# Designing a minibinder against NADH-quinone oxidoreductase subunit C

This site on NADH-quinone oxidoreductase subunit C mixes aromatic and aliphatic side chains with charged groups and exposed backbone. A binder has to cover the greasy patches without cutting their polar neighbours off from both water and bonding partners. Nothing here has been assayed: the structures and all effects on binding are a model's predictions.

Target sequence: MKNLDFIPVSRRIIERFGEGSVAADDKRLMVHREHLADIALFLKEDPDLSLDYLNSITGIDHKTHFTVVYHLTSLAKKHRLTFRTDLDDRNTPSLPSVTSVWRGADFQEREIFDLMGIEFTGHPNLKRIFLWEGFPGYPLRKDWVNRDA

Starting design, a 92-residue minibinder: MTKKEFIEILKSGKFKKYLFVDEDVSKEDQLKIVIIILKHGKDEHLKEIYKKMKEIYGNGGIFDYIFEVKKLYEKLKDKLDFSLDDLLKELN

Predicted structure:
């Protein structure tokens, strides 16, 4: 299974969505969050990319900002792509949901919401999946304090 | 057994199948999620969601890992000199 090179993929994204939509080097592909839903759909539907399977979504807390990482596979083309998006706002962090593109995103977006407090706009049922509704805060955040201890 | 040895067990052998390889998400980060859920989750709620996940997707996903870790921890608990909090500090 081949990993796609980021720079050629970024060129294709830029041709469609403009220079501000994505940035890439040899190590990462950074999607600007305002273009996330449109780029996700493009990555799935483009006949050469055909990234039709969402392997996982992972949230990372860098203390100053969040990164959300999307791992994709094309089963037909036998290649993979990983892309990321950054969130600078720790108070009301939100991204467009990609459940309309990959139904497999449902529980994974709920996991990130539950543990890190990132909202996914347009998710059909965004509520905690692991922790109970009254749980104080988001325990995967670096600044979370366990007040029940 | 030390907390480092326990963590290594959870990343190897029969547990390795629950972990994925990623440049940006270490196996320690993946295990940290599991330990947070074990520490703060309510057993009845976790079992309910596990049942729903198996009905919808045909497998337990991360819950298979959570419950296997819980089973091992409970089995060894009286012989361990560390808590789940100690594990979280080591994984951080």
């Amino acid at each position: 299974m081949k990993n796609l090179d980021f720079i050629p993929v970024s060129r294709r994204i830029i041709e469609r969505f403009g220079e501000g939509s994505v940035a890439a080097d040899d190590k990462r592909l950074m999607v600007h969050r305002e273009h996330l839903a449109d780029i996700a759909l493009f990555l799935k539907e483009d006949p050469d990319l055909s990234l039709d399977y969402l392997n996982s979504i992972t949230g990372i807390d860098h203390k100053t900002h969040f990164t959300v990482v999307y791992h994709l596979t094309s089963l037909a083309k036998k290649h993979r792509l990983t892309f990321r998006t950054d969130l600078d706002d720790r108070n009301t962090p939100s991204l467009p949901s990609v459940t309309s593109v990959w139904r497999g995103a449902d529980f994974q977006e709920r996991e990130i919401f539950d543990l890190m407090g990132i909202e996914f706009t347009g998710h059909p049922n965004l509520k905690r999946i692991f922790l109970w509704e009254g749980f104080p805060g988001y325990p995967l955040r670096k600044d979370w304090v366990n007040r029940d201890a | 057994m030390t907390k480092k040895e326990f963590i290594e067990i959870l990343k190897s052998g029969k547990f390795k199948k629950y972990l994925f390889v990623d440049e940006d998400v270490s196996k320690e980060d993946q295990l940290k999620i599991v330990i947070i859920i074990l520490k703060h989750g309510k057993d009845e709620h976790l079992k309910e969601i596990y049942k729903k996940m198996k009905e919808i997707y045909g497998n337990g996903g991360i819950f298979d890992y959570i419950f296997e870790v819980k089973k091992l921890y409970e089995k060894l608990k009286d012989k361990l000199d560390f808590s789940l909090d100690d594990l979280l500090k080591e994984l951080n």

Each trial mutates the running best, and its mutations carry forward only if they improve on it.

## Helices 2 and 3 against the target's loops

Trial 1 puts methionine in place of the binder's His45, which sits in helix 3, hydrogen-bonds to the backbone of target Ile129 and rests against Phe130. The design is less likely to bind, by the model. No reliable pose emerges, so there are no new contacts to explain the loss.

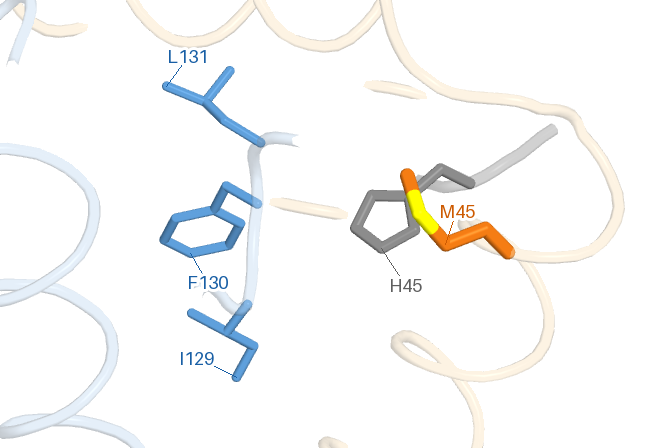
Methionine (orange) in place of His45 (gray), with target Ile129, Phe130 and Leu131 in blue. In every panel, a dashed line is a polar contact in that particular model; only those that persist from model to model count as bonds in the text.

Trial 2 tries glutamate in place of Ile36, a helix 2 residue lying against target Pro139 and Leu140. This is expected to be a weaker binder, and the model cannot place it with confidence. A carboxylate would probably pay to shed its water beside these nonpolar residues.

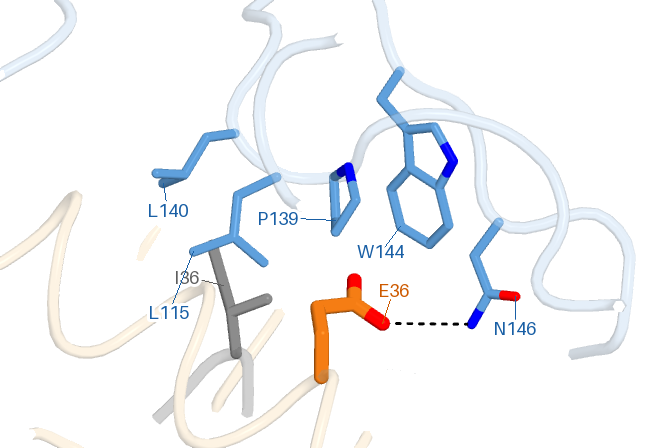
Glutamate in place of Ile36, near target Leu115, Pro139 and Leu140.

Trial 3 combines valine in place of the same Ile36 with histidine in place of Tyr57, which meets target Phe107 from helix 3. Predicted binding is about unchanged. Val36 keeps Pro139 but no longer reaches Leu140, and His57 still touches Phe107. Keeping a branched nonpolar group and a ring may be enough.

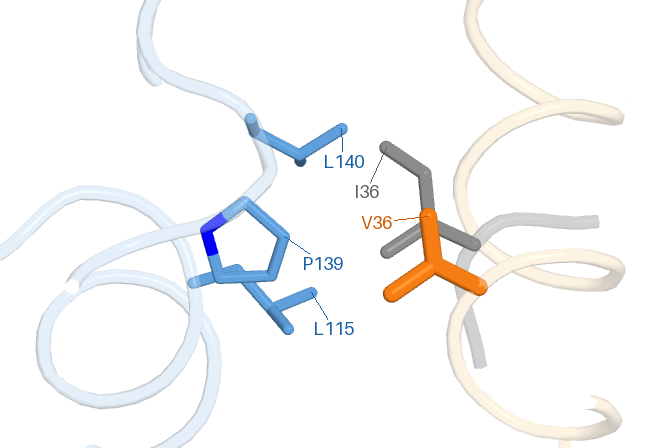
Valine in place of Ile36, near target Leu115, Pro139 and Leu140.

## The target's helical face and the binder's acidic loop

Trial 4, still on the starting design, puts phenylalanine in place of Ile56, whose helix 3 side chain touches target Phe107. The result is expected to be a stronger binder and becomes the running best. Phe56 spreads across target Arg103, Asp106 and Phe107, suggesting that the ring covers surface isoleucine cannot reach. Binder Tyr57 also gains a hydrogen bond to the backbone of target Gly104, and binder Asp24 a salt bridge to target Arg28.

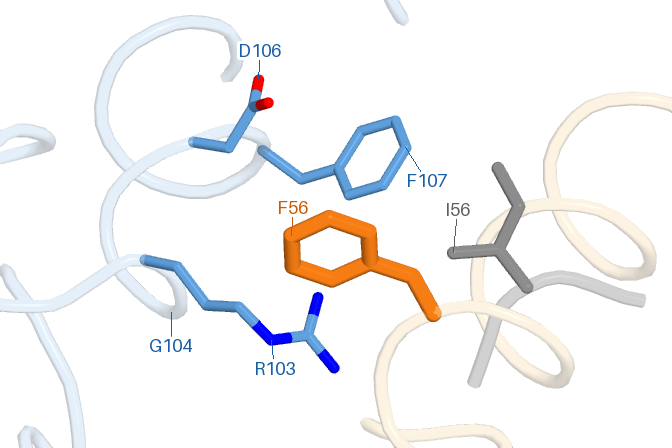
Phenylalanine in place of Ile56, with target Arg103, Gly104, Asp106 and Phe107.

Trial 5 has glutamate in place of Asp24, a binder loop residue paired with Arg28 and Arg84 on the target's strands. By the model, it is about as likely to bind. Glu24 lies along Arg84 and keeps that salt bridge alone, so the link to Arg28 seems dispensable.

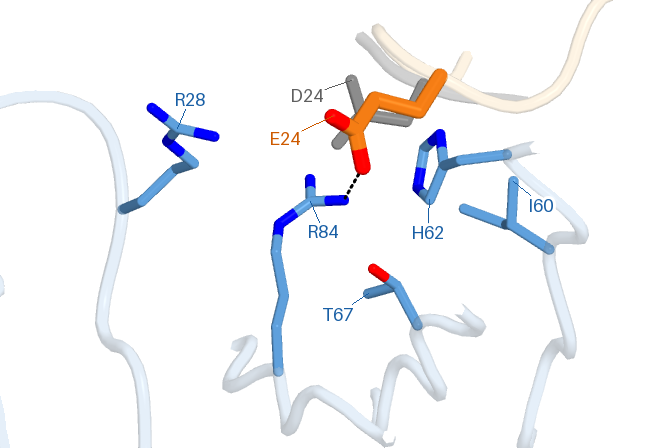
Glutamate in place of Asp24, with target Arg28, Ile60 and Arg84.

Trial 6 introduces phenylalanine in place of Met53, another helix 3 neighbour of target Phe107. The model makes this design more likely to bind, and the mutation is kept. Phe53 has the same partner, while binder Asp22 loses a salt bridge to target Arg84. A stiffer side chain may fit better than flexible methionine, though the contacts do not show why.

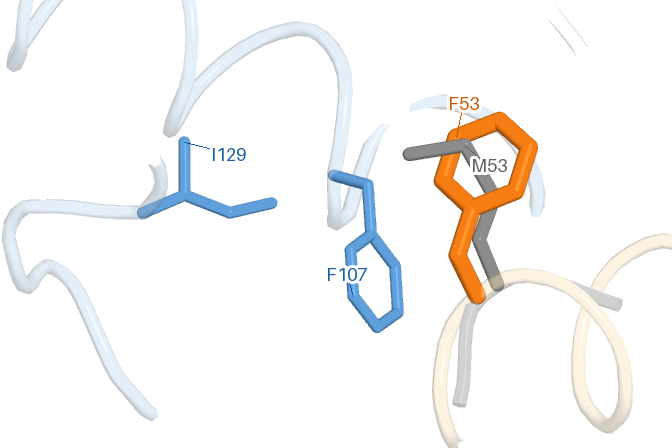
Phenylalanine in place of Met53, with target Phe107 and Ile129.

Trial 7 puts lysine in place of Ile33, which touches target Leu115 and Leu140 from helix 2. A stronger binder is expected, and Lys33 joins Phe53 and Phe56 in the running best. The lysine keeps both leucine contacts and adds a salt bridge to target Glu111, amid several contact shifts elsewhere. Its hydrocarbon stem probably stands in for isoleucine while its charged tip reaches the acid.

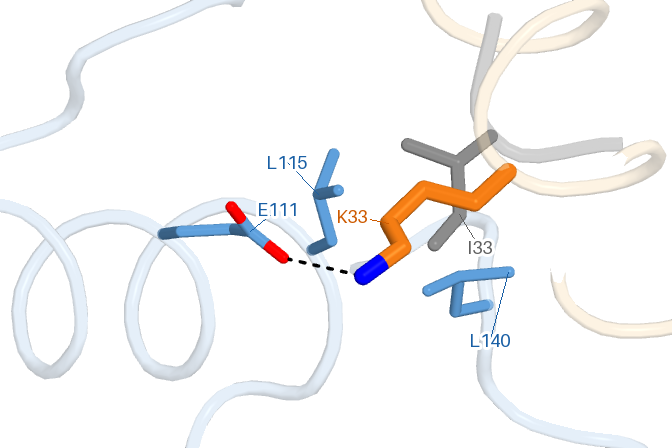
Lysine in place of Ile33, with target Glu111, Leu115 and Leu140.

Trial 8 places glutamate at two binder positions: in place of Asp24, the partner of target Arg28 and Arg84, and in place of Phe56, which covers target Arg103, Asp106 and Phe107. This is expected to be a weaker binder. Glu24 keeps both salt bridges, whereas Glu56 trades the ring's packing for a salt bridge to Arg103. Since Glu24 alone is neutral in trial 5, position 56 is the likelier cause, with an ion pair apparently failing to repay the lost surface.

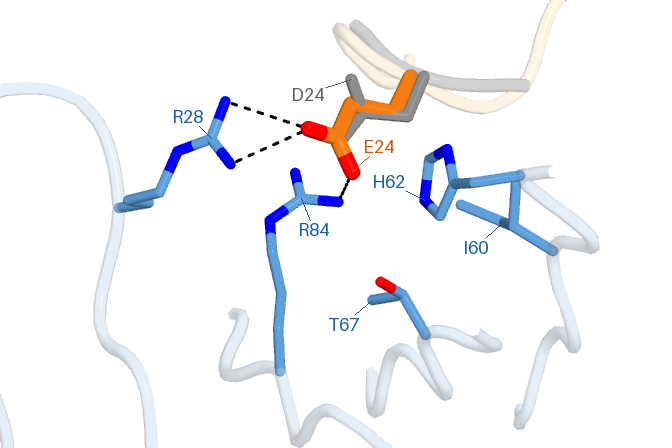
Glutamate in place of Asp24, beside target Arg28, Ile60 and Arg84.

## Helices 3 and 4 around target Phe107 and Phe130

Trial 9 pairs tyrosine in place of that same Phe56 with alanine in place of Phe63, a helix 4 residue against target Phe130. The design is less likely to bind, by the model. Tyr56 touches target Arg103 and Gly104 but leaves Asp106 and Phe107, Ala63 makes no lasting contact, and hydrogen bonds to the target's backbone rearrange. Lost aromatic packing at either position could be responsible.

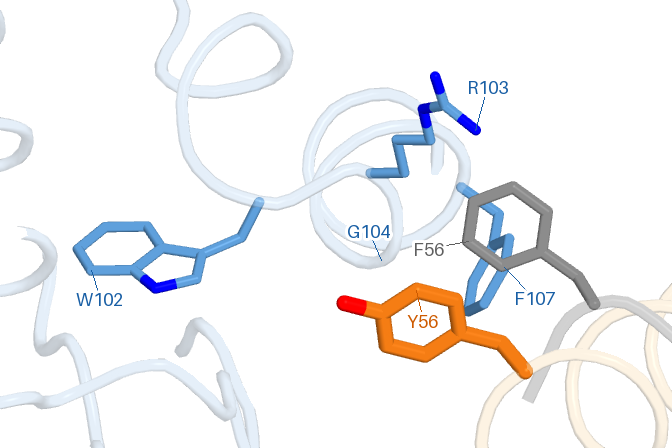
Tyrosine in place of Phe56, with the old binder laid onto the new pose, near target Trp102, Arg103, Gly104 and Phe107.

Trial 10 uses asparagine in place of His45, the binder residue that meets the backbone of target Ile129 and the side of Phe130. Expected binding stays about level. Asn45 has no persistent target contact, so histidine's hydrogen bond appears optional. The loss with methionine may instead reflect a preference for a polar residue here.

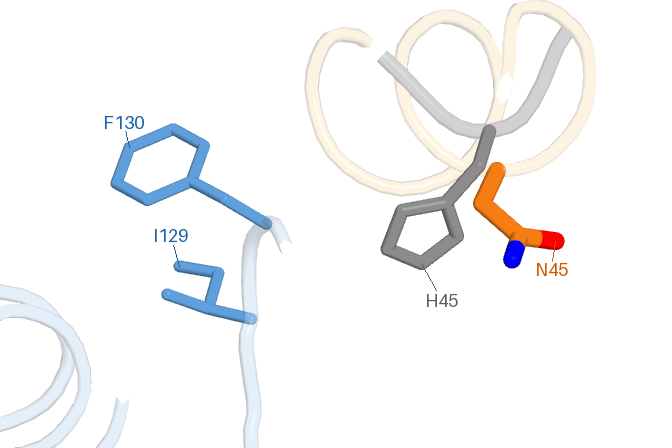
Asparagine in place of His45, with target Ile129 and Phe130.

Trial 11 puts glycine in place of Leu46, a helix 3 residue that only grazes target Phe130 in the running best. This is expected to be a much weaker binder. Gly46 makes no stable contact, and binder His45 slips off Phe130. Those changes seem too small for the effect. More plausibly, glycine loosens the helix and removes packing within the binder.

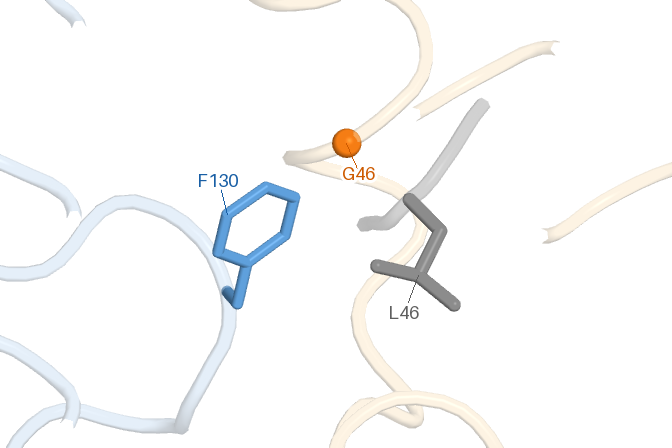
Glycine in place of Leu46, beside target Phe130.

## The target's aromatic loops and its strands

Trial 12 combines tryptophan in place of His40, which touches target Phe135 from helix 2, with isoleucine in place of Phe53, the binder's ring beside target Phe107. The model finds it about equally likely to bind. Trp40 reaches target Trp132, Phe135, Trp144 and Asn146, and Ile53 stays on Phe107, but binder Lys42 loses Trp132. Both mutations may be neutral, or a gain and a loss may cancel.

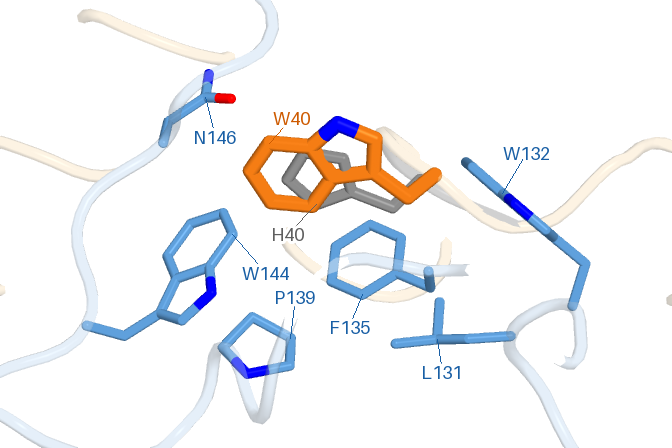
Tryptophan in place of His40, with target Trp132, Phe135, Trp144 and Asn146.

Trial 13 tries leucine in place of Asp24, the binder's link to target Arg28 and Arg84. It is expected to bind about as well. Leu24 gives up the salt bridges and leans on target Ile60 and Arg84. Either packing compensates, or these ion pairs contribute little.

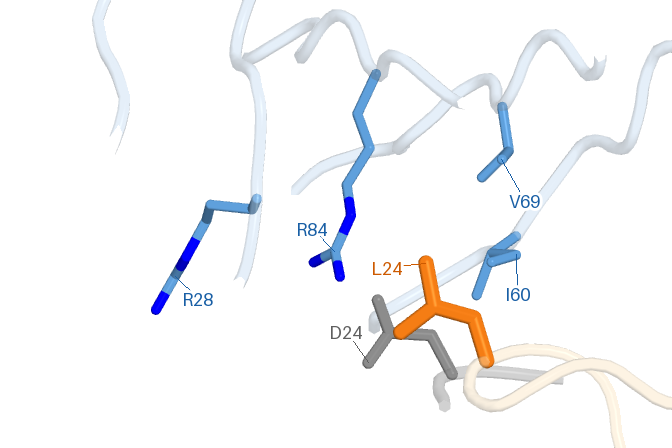
Leucine in place of Asp24, with target Arg28, Ile60, Val69 and Arg84.

Trial 14 has tyrosine in place of Glu23, a binder loop residue that brushes target Lys27 and Arg28, and leucine in place of Ile49, which meets target Ile129 from helix 3. Predicted binding hardly moves. Tyr23 stays at the fringe, while Leu49 adds target Phe107 and Phe130 to its partners. Touching more residues need not mean a better fit.

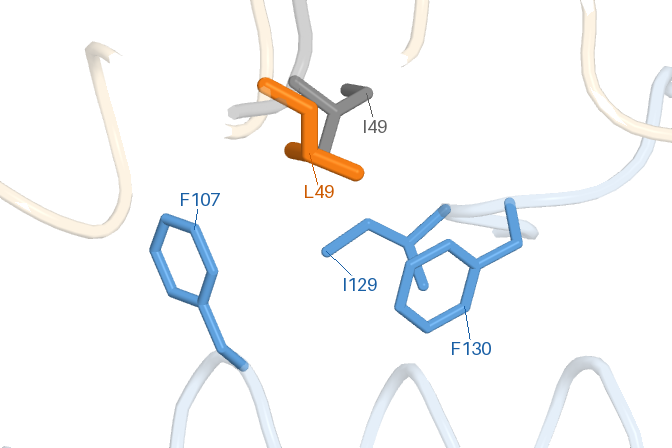
Leucine in place of Ile49, with target Phe107, Ile129 and Phe130.

Trial 15 puts lysine in place of Phe20, a binder loop residue skimming target Thr58 and His71, and phenylalanine in place of His40, the neighbour of target Phe135. The design is expected to be a stronger binder, and both mutations are kept. Lys20 only brushes target Ser56, while Phe40 contacts target Phe135, Trp144 and Asn146. Binder Glu23 gains a salt bridge to target Arg84, and binder Lys32 no longer sits near the like charge of target Lys142. Wider aromatic packing is a plausible reason, but neither mutation is tested alone.

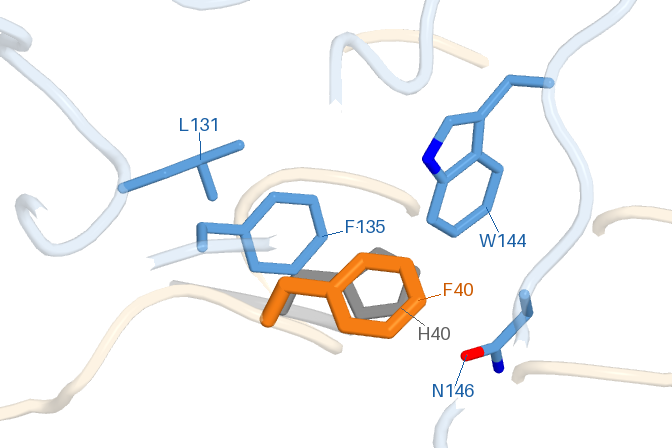
Phenylalanine in place of His40, with target Leu131, Phe135, Trp144 and Asn146.

## The whole interface

The best design overall comes from trial 15 and carries Lys20, Lys33, Phe40, Phe53 and Phe56. It is expected to be a much stronger binder than the start, and its interface is predicted with confidence.

Final design: MTKKEFIEILKSGKFKKYLKVDEDVSKEDQLKKVIIILKFGKDEHLKEIYKKFKEFYGNGGIFDYIFEVKKLYEKLKDKLDFSLDDLLKELN

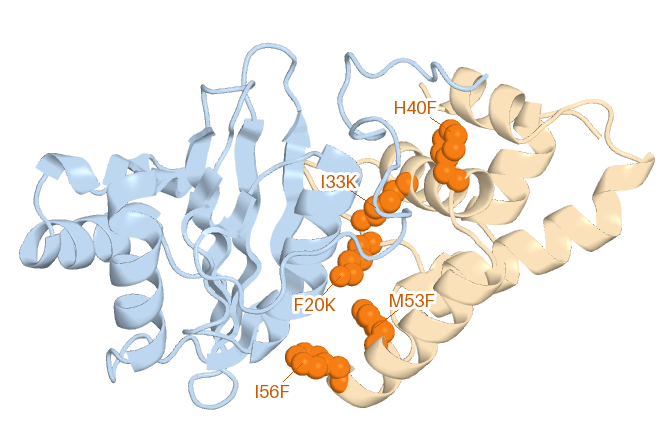
The final complex, with the target in pale blue, the binder in pale orange and the side chains that differ from the start as orange spheres.

The predictions favor aromatic cover around target Phe107, where phenylalanines at binder positions 53 and 56 each help and Tyr57 hydrogen-bonds to the target's backbone. At position 33 they favor lysine, which lies across target Leu115 and Leu140 and pairs with Glu111. Position 36 suits a branched nonpolar residue against target Pro139. Phenylalanine at 40 fits beside target Phe135 and Trp144, although its benefit is seen only together with Lys20.

Around target Phe130, the predictions favor keeping binder Leu46, a polar residue at 45 and, less certainly, Phe63. Position 24 is permissive, accepting either acid or leucine. The choices to avoid, by the model, are glutamate at 36 and probably at 56, methionine at 45 and, above all, glycine at 46.